Side chains at the interface between a minibinder and a thioesterase domain

The target, a thioesterase domain-containing protein from Alphaproteobacteria: MNDETPLWQKMASAGAMMIQGTPQARALGMRVVSITEARAVVEVDWREDLVGDPETGVIASGVVTTLLDNSCGVAAFAALSEPTSTATLDLRIDYMRPARKGATIRADAHCYRMTKTVAFVRAFAFDSADETDPVAAAQAAFMMGTSSRMGKNRRPPA

The starting minibinder, 85 residues long: SDDDDWELIAESTAHVQVNKFDKDGELKTLFFEPSYFLYEKGDETVLYLSVESDSDSPEAKPQTKYLKYSLGFHASMRLMMKKLQ

Computed backbone of the complex, before any changes:
């Protein structure tokens, strides 16, 4: 009888492999380092095809955006007691400096507050082990428990 | 064949603000509204994505590409949650 296993544990064992196997995660080479209660650590390695500025070899800031957004989403799910729907409400990212050329980028996300309907998540992106010097910071909010019943007989866009 | 068989099972529209500081300390802010719609018919799914931006600047275009990856990821997470129930 394992129905009482916390959702974050199910995510850490089975969900992490599903996340890494998605076409989007494979395209970026996203690696789930850990999922714990209300927290997620996700990495992406530097690659030439992810470079945004060819003169400096700096990774595109959009890759860091995706990493932060995805990590925040995983952290929000890891804070739930049971599976439910979510929708991103808001994401704010401050890019304080470019990441070092060649560095693996690590996003560390923590859902620090959950109301009945909103998860608040904060994350930092690092290009080294020195956590006093992040590359970027993110603040996110996710709507939790959203129903999808509005979808009866709606047509897809052409 | 019949579009009436499709069911909208998830959708999201978000507000994304990206603040970038250049080497002179000057701030550039970009705003985006990424959206997705996920439809289901039997075992088949269709995902529609869009990213609206208030800027045509060279900095906004690369963000749009990667925000579409984020939308795909969110849709995949929604499907994963169904499997974990």
């Amino acid at each position: 009888m394992n129905d009482e296993t916390p959702l974050w544990q199910k995510m850490a064992s089975a969900g992490a492999m599903m996340i890494q196997g998605t076409p989007q995660a494979r395209a970026l080479g996203m690696r789930v380092v850990s999922i714990t209660e209300a927290r997620a650590v996700v990495e992406v390695d530097w690659r030439e095809d992810l470079v945004g500025d060819p003169e400096t070899g700096v990774i595109a800031s959009g890759v860091v955006t995706t990493l932060l957004d995805n990590s925040c989403g995983v952290a929000a799910f890891a804070a739930l007691s049971e599976p439910t729907s979510t929708a991103t409400l808001d994401l704010r990212i401050d890019y304080m400096r470019p990441a070092r050329k060649g560095a693996t980028i690590r996003a560390d996300a923590h859902c620090y507050r959950m109301t009945k309907t909103v998860a608040f998540v904060r994350a930092f992106a690092f290009d080294s082990a020195d956590e006093t010097d992040p590359v970027a910071a993110a603040q996110a909010a996710f709507m939790m428990g959203t129903s999808s019943r509005m979808g009866k007989n709606r047509r897809p866009p052409a | 064949s019949d579009d009436d068989d499709w069911e909208l099972i998830a959708e999201s529209t978000a507000h994304v603000q990206v603040n970038k500081f250049d080497k002179d300390g000057e701030l550039k802010t970009l705003f985006f509204e990424p959206s997705y719609f996920l439809y289901e018919k039997g075992d088949e799914t269709v995902l529609y994505l869009s990213v609206e931006s208030d800027s045509d600047s060279p900095e906004a275009k690369p963000q749009t590409k990667y925000l579409k990856y984020s939308l795909g990821f969110h849709a995949s997470m929604r499907l994963m949650m169904k499997k974990l129930q």

The site had three parts. The binder's first strand paired, backbone to backbone, with the target strand running from Leu89 to Tyr95. Its helix crossed the target's polar Ser61, Thr65 and Asp69 and reached a hydrophobic patch around target Ile19, Val74 and Phe77. Its N-terminal loop and sheet met the target's tail, which was rich in arginine and proline.

All structures and outcomes here were computed, and none was checked by experiment. Each mutant was made from the best design so far and compared with it, and mutations always refer to the binder.

The thing to know about V46K/R78N is that it greatly strengthened the predicted interaction. On the binder's helix, Asn78 kept arginine's contact with target Ser85 and added a hydrogen bond to the backbone of target Thr86. Position 46, on the third strand, made no lasting target contact before or after. A short amide may have suited that backbone better than a long charged chain, though neither mutation was tested alone. Both were carried forward.

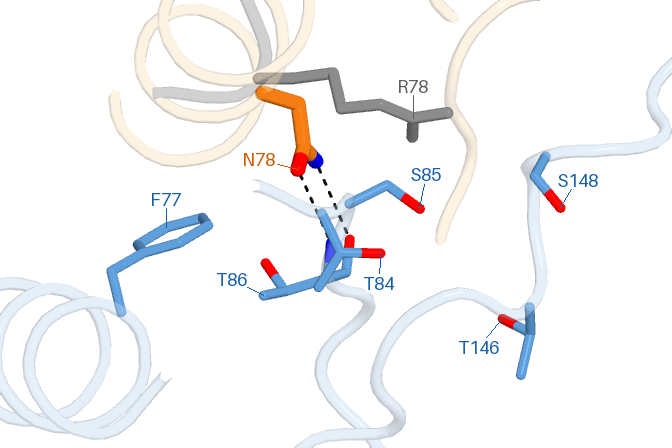
R78N near target Ser85 and Thr86, with the old side chain in gray, the new one in orange and target residues in blue. Only one of the repeated predictions is pictured each time, with dashes for its possible hydrogen bonds; only those that persist from model to model count as bonds in the text.

The V18I/L84F mutant was predicted to bind about as tightly as the best design so far. On the binder's first strand, Ile18 rested against target Tyr95 just as valine had. At the helix's end, Phe84 kept target Pro83 and also reached target Leu7 and Lys10. The extra hydrophobic surface brought no clear benefit, and the pair was dropped.

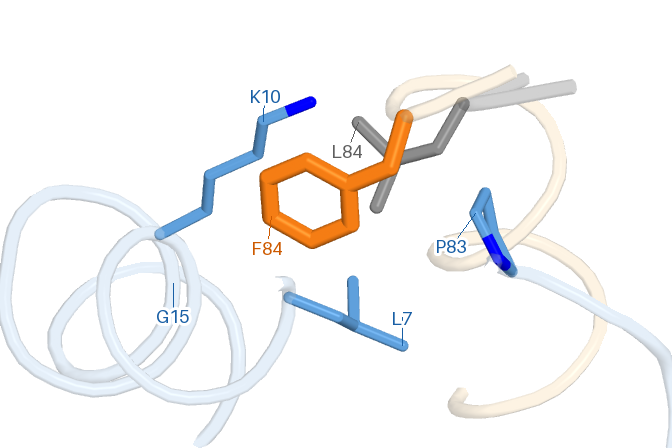
L84F with target Leu7, Lys10 and Pro83.

When introduced into this binder, S12Q/S70Q severely impaired modelled binding. On the first strand, Gln12 kept serine's contacts with target Ala87 and Thr88 and added a hydrogen bond to the latter. On the helix, Gln70 still bonded to target Asp69. These contacts did not explain the loss, although a longer side chain may have been hard to accommodate at either site. Neither mutation was kept.

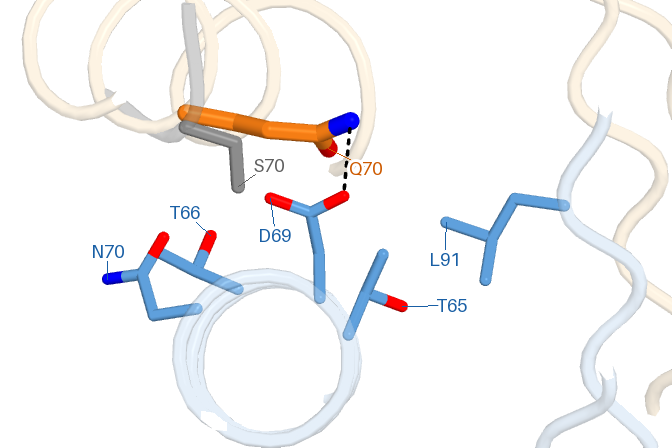
S70Q with target Thr66, Asp69 and Asn70.

S12Y/M77L left the predicted interaction about where it was. Binder Tyr12 traded serine's hydrogen bond to the target Thr88 backbone for packing against target Thr86 and Leu89, and strand pairing extended next door. On the helix, Leu77 preserved methionine's hydrophobic contacts with target Ile19 and Phe77 and added Gly73 and Val74. Binder Ser70, however, lost its bond to target Asp69. Gains and losses may have cancelled, and the pair was set aside.

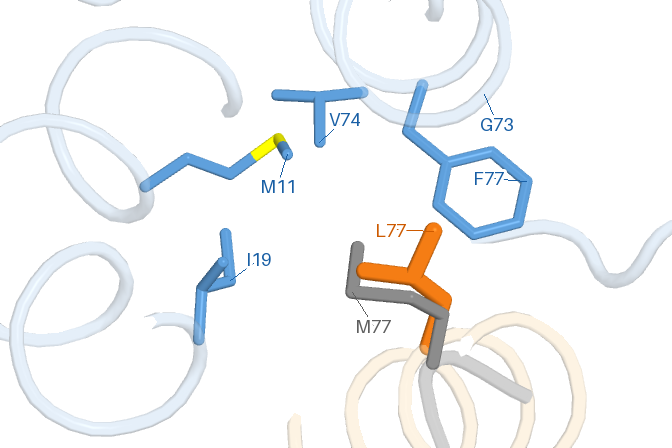
M77L with target Ile19, Gly73, Val74 and Phe77.

The N19Y/Y48R mutant was expected to bind far less tightly than the best design so far. Binder Asn19 had paired with the target strand and hydrogen bonded to its Asp94, while Tyr48, on the binder's third strand, had lain against target Pro156 and Pro157. The mutant could not be placed reliably, so its contacts were unknown. Aromatic rings pack well against proline, so losing that ring could have hurt, as could losing the amide at 19. It was discarded.

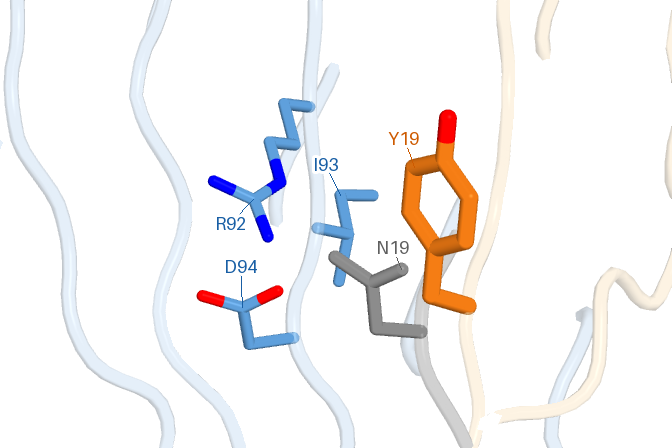
N19Y with target Arg92, Ile93 and Asp94.

Introducing A14Y/Y66V impaired predicted binding. On the helix, Tyr66 had spanned target Leu28, Ala60, Gly62 and Val63, of which the smaller valine reached only Gly62. On the first strand, Tyr14 kept alanine's contact with target Thr88 and bonded to target Asp69, but neighboring binder His15 lost its backbone bond to target Leu89. Thinner packing or disturbed strand pairing could have been responsible, and neither mutation stayed.

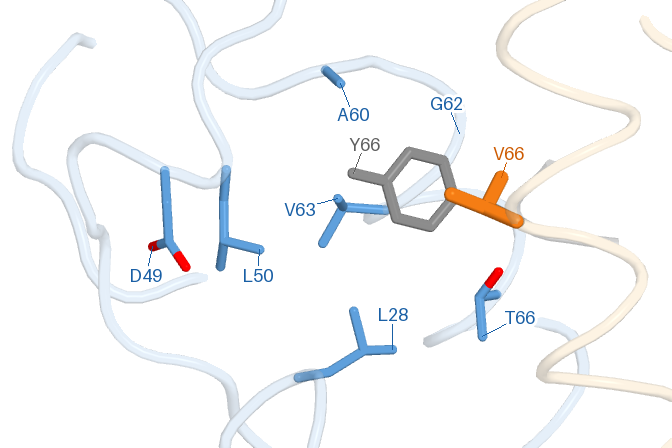
Y66V with target Leu28, Ala60, Gly62 and Val63.

The main point about E11W/Q85M is that it sharply weakened the computed interaction. Glu11, on the binder's first strand, had only grazed target Ala87, Ser147 and Met150, and the binder's terminal Gln85 had bonded to the backbone of target Pro83. Tryptophan added considerable bulk and methionine removed a polar amide, but without a trustworthy model of the complex the cause remained open. The pair was rejected.

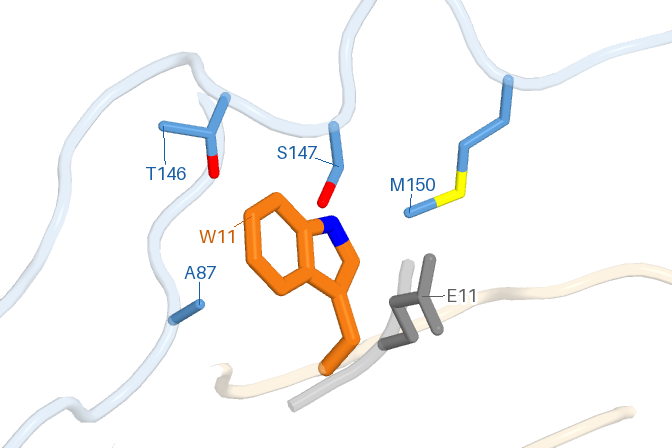
E11W laid onto the earlier design's pose, with target Ala87, Ser147 and Met150.

The Q63N/L67D mutant was predicted to bind much less tightly than the best design so far. On the helix, Gln63 had hydrogen bonded to target Ser61 and Thr65, and Leu67 had leaned on the same threonine. No dependable binding arrangement emerged for the mutant. Asparagine may have been too short for those bonds, or aspartate's charge too costly to bury in leucine's place. Both were left behind.

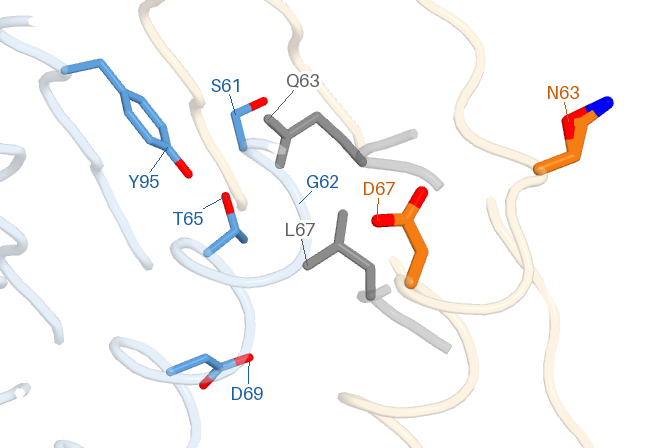
Q63N/L67D laid onto the earlier design's pose, with target Ser61, Thr65 and Asp69.

When introduced into this binder, F37E/P62D improved predicted binding. On the second strand, Phe37 had made no consistent target contact, whereas Glu37 formed a salt bridge with Arg154 in the target's tail. Early in the helix, Pro62 had merely brushed target Gly62, and Asp62 hydrogen bonded to its backbone. Each carboxylate found a suitable partner, so either or both may have helped. They joined V46K/R78N in the best design so far.

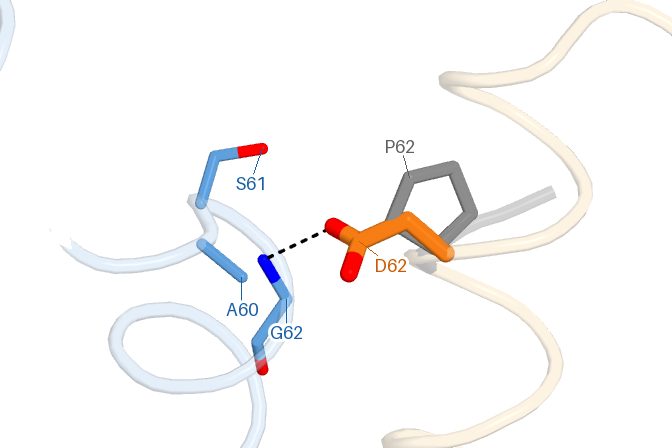
P62D with target Ala60, Ser61 and Gly62.

E7D/G72N left the modelled interaction essentially alone. On the first strand, Asp7 only skimmed target Asn153, as glutamate had. On the helix, Asn72 supplied a side chain that settled against target Gln24, which glycine had hardly reached. Elsewhere, binder Phe21 lost its backbone bond to target Tyr95, perhaps offsetting that gain. The pair was not adopted.

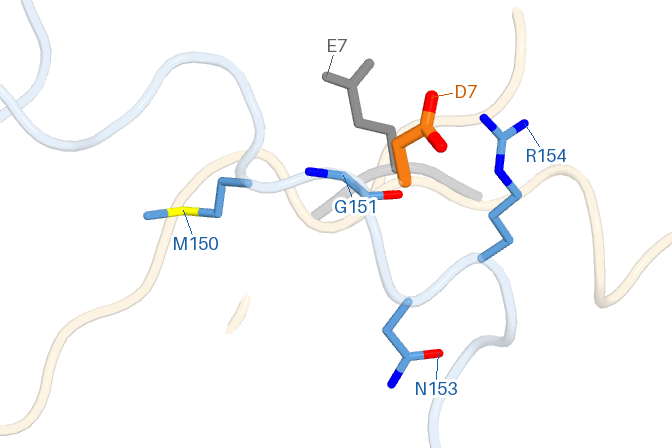
E7D with target Asn153 and Arg154.

The T13I/H74E mutant was expected to bind about as tightly as the best design so far. Position 13, on the first strand, stayed in marginal contact with target Thr88 and Leu89. On the helix, His74 had bonded to target Asp69 and touched target Phe142, while Glu74 instead touched target Ala87 and bonded to Thr88. One polar partner apparently substituted for another, and neither mutation was retained.

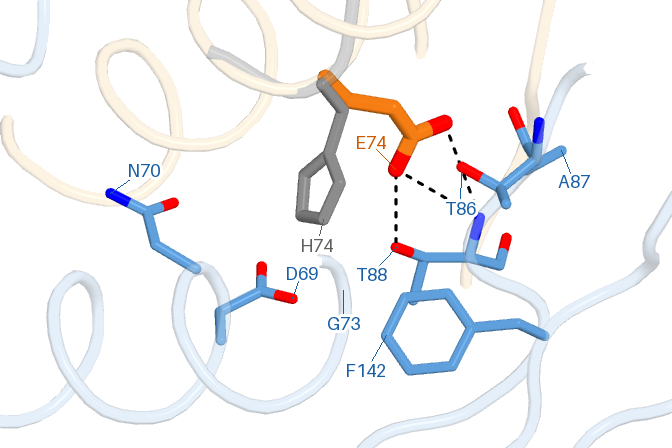
H74E with target Asp69, Ala87, Thr88 and Phe142.

Introducing E7D/A10Q had no clear effect on predicted binding. Both positions lay on the first strand, where Asp7 again just brushed target Asn153, and neither alanine nor glutamine at 10 held a target contact. Side chains so peripheral probably had little to gain or lose, and the design stayed as it was.

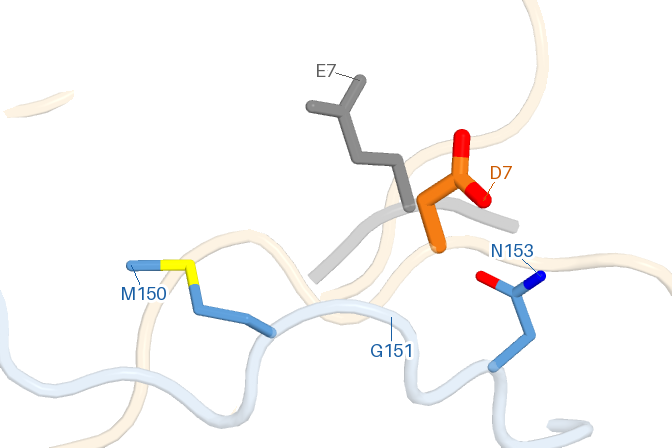
E7D with target Met150, Gly151 and Asn153.

The thing to know about W6Y/Y69L is that it hardly changed the computed interaction. In the binder's opening loop, Trp6 had rested on target Pro156 and made a backbone bond to target Arg154, whereas Tyr6 only grazed that arginine. On the helix, Leu69 kept tyrosine's contact with target Leu28 and exchanged target Ala27 for Gln24. Leucine seemed able to supply the hydrophobic packing there, but the pair was not kept.

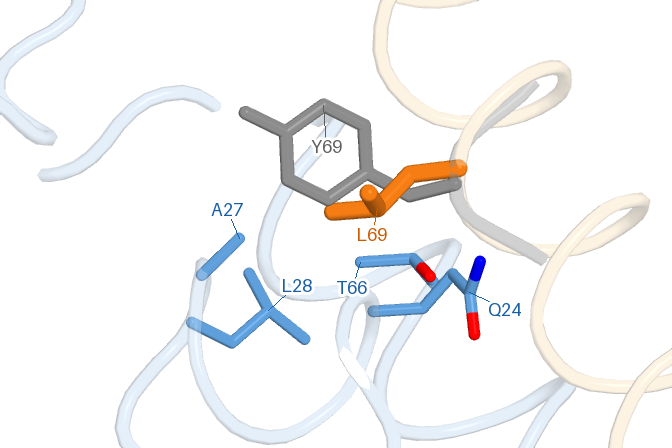
Y69L with target Gln24, Ala27 and Leu28.

The L8Y/N19F mutant was predicted to bind less tightly than the best design so far. On the first strand, Tyr8 met target Ser147 and Arg149 in place of leucine's partners, Met150 and Arg154. Binder Phe19 preserved the backbone pairing and lay against target Arg92 and Asp94, but its ring could not replace asparagine's hydrogen bond to Asp94. That loss was a plausible cause, consistent with N19Y/Y48R, although position 19 was never changed alone. The mutant was dropped.

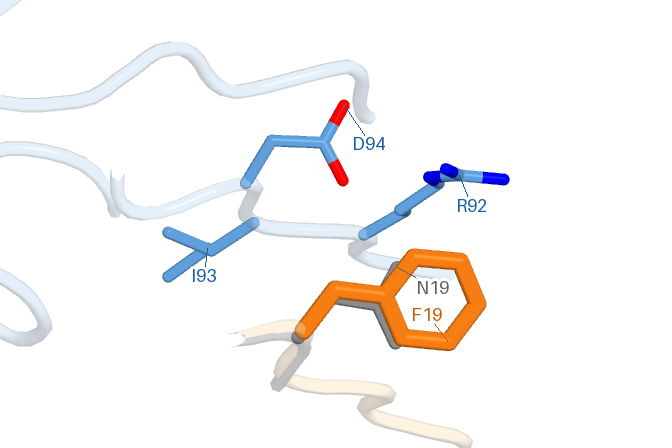
N19F with target Arg92, Ile93 and Asp94.

When introduced into this binder, T45V/M80F made little difference to modelled binding. Position 45, on the third strand, had no stable target contact with either residue. On the helix, Phe80 kept methionine's contact with target Met18 and swapped target Ile19 for Gly15, suggesting that this patch accepted either hydrophobic shape. Neither mutation was carried forward.

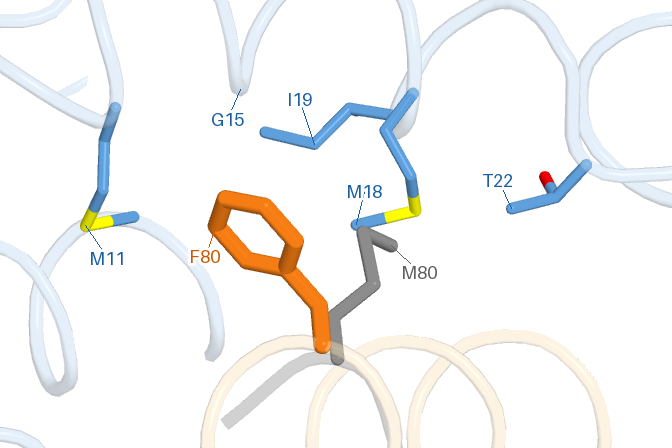
M80F with target Gly15, Met18 and Ile19.

The best design overall carried F37E/V46K/P62D/R78N. It ranked far above the start, and its interface was predicted with confidence.

Its sequence: SDDDDWELIAESTAHVQVNKFDKDGELKTLFFEPSYELYEKGDETKLYLSVESDSDSPEAKDQTKYLKYSLGFHASMNLMMKKLQ

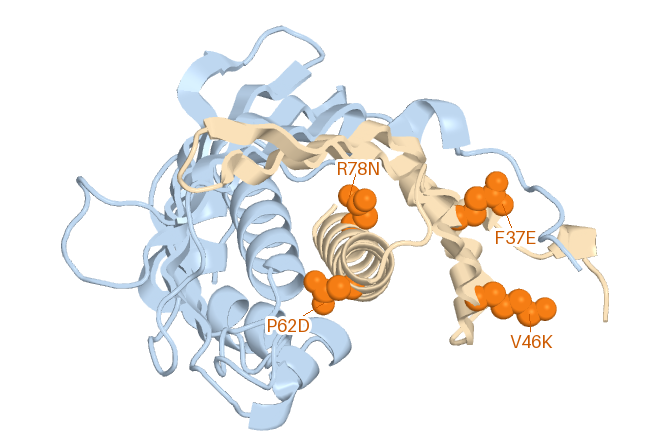
The whole final complex, with the target in pale blue, the binder in pale orange and the F37E/V46K/P62D/R78N side chains as orange spheres.

Because mutations came in pairs, preferences at single positions remained inferences. The predictions favored a binder whose residues 15 to 21 paired with the target strand, with a small polar Asn19 beside target Asp94. Along the helix they favored polar Gln63 and compact Ser70 for hydrogen bonding, a large aromatic at 66 and a nonpolar residue at 67. Binder Phe73, Met77, Met80 and Met81 covered the hydrophobic patch, with other nonpolar side chains tolerated at 77 and 80. Around this core, the favored binder offered Asp62 and Asn78 to the target backbone, acidic Glu37 to target Arg154, and Tyr39 and Tyr48 to the prolines of the target's tail.

The predictions disfavored pairs that put aromatics at binder positions 8, 11, 14 or 19, lengthened both Ser12 and Ser70 to glutamine, shortened 63 or 66, put methionine at 85, or placed a charge at 48 or 67. Extra bulk at the rim earned little, and the favored pairs instead added short-range polar contacts while leaving the strand pairing and helix packing intact.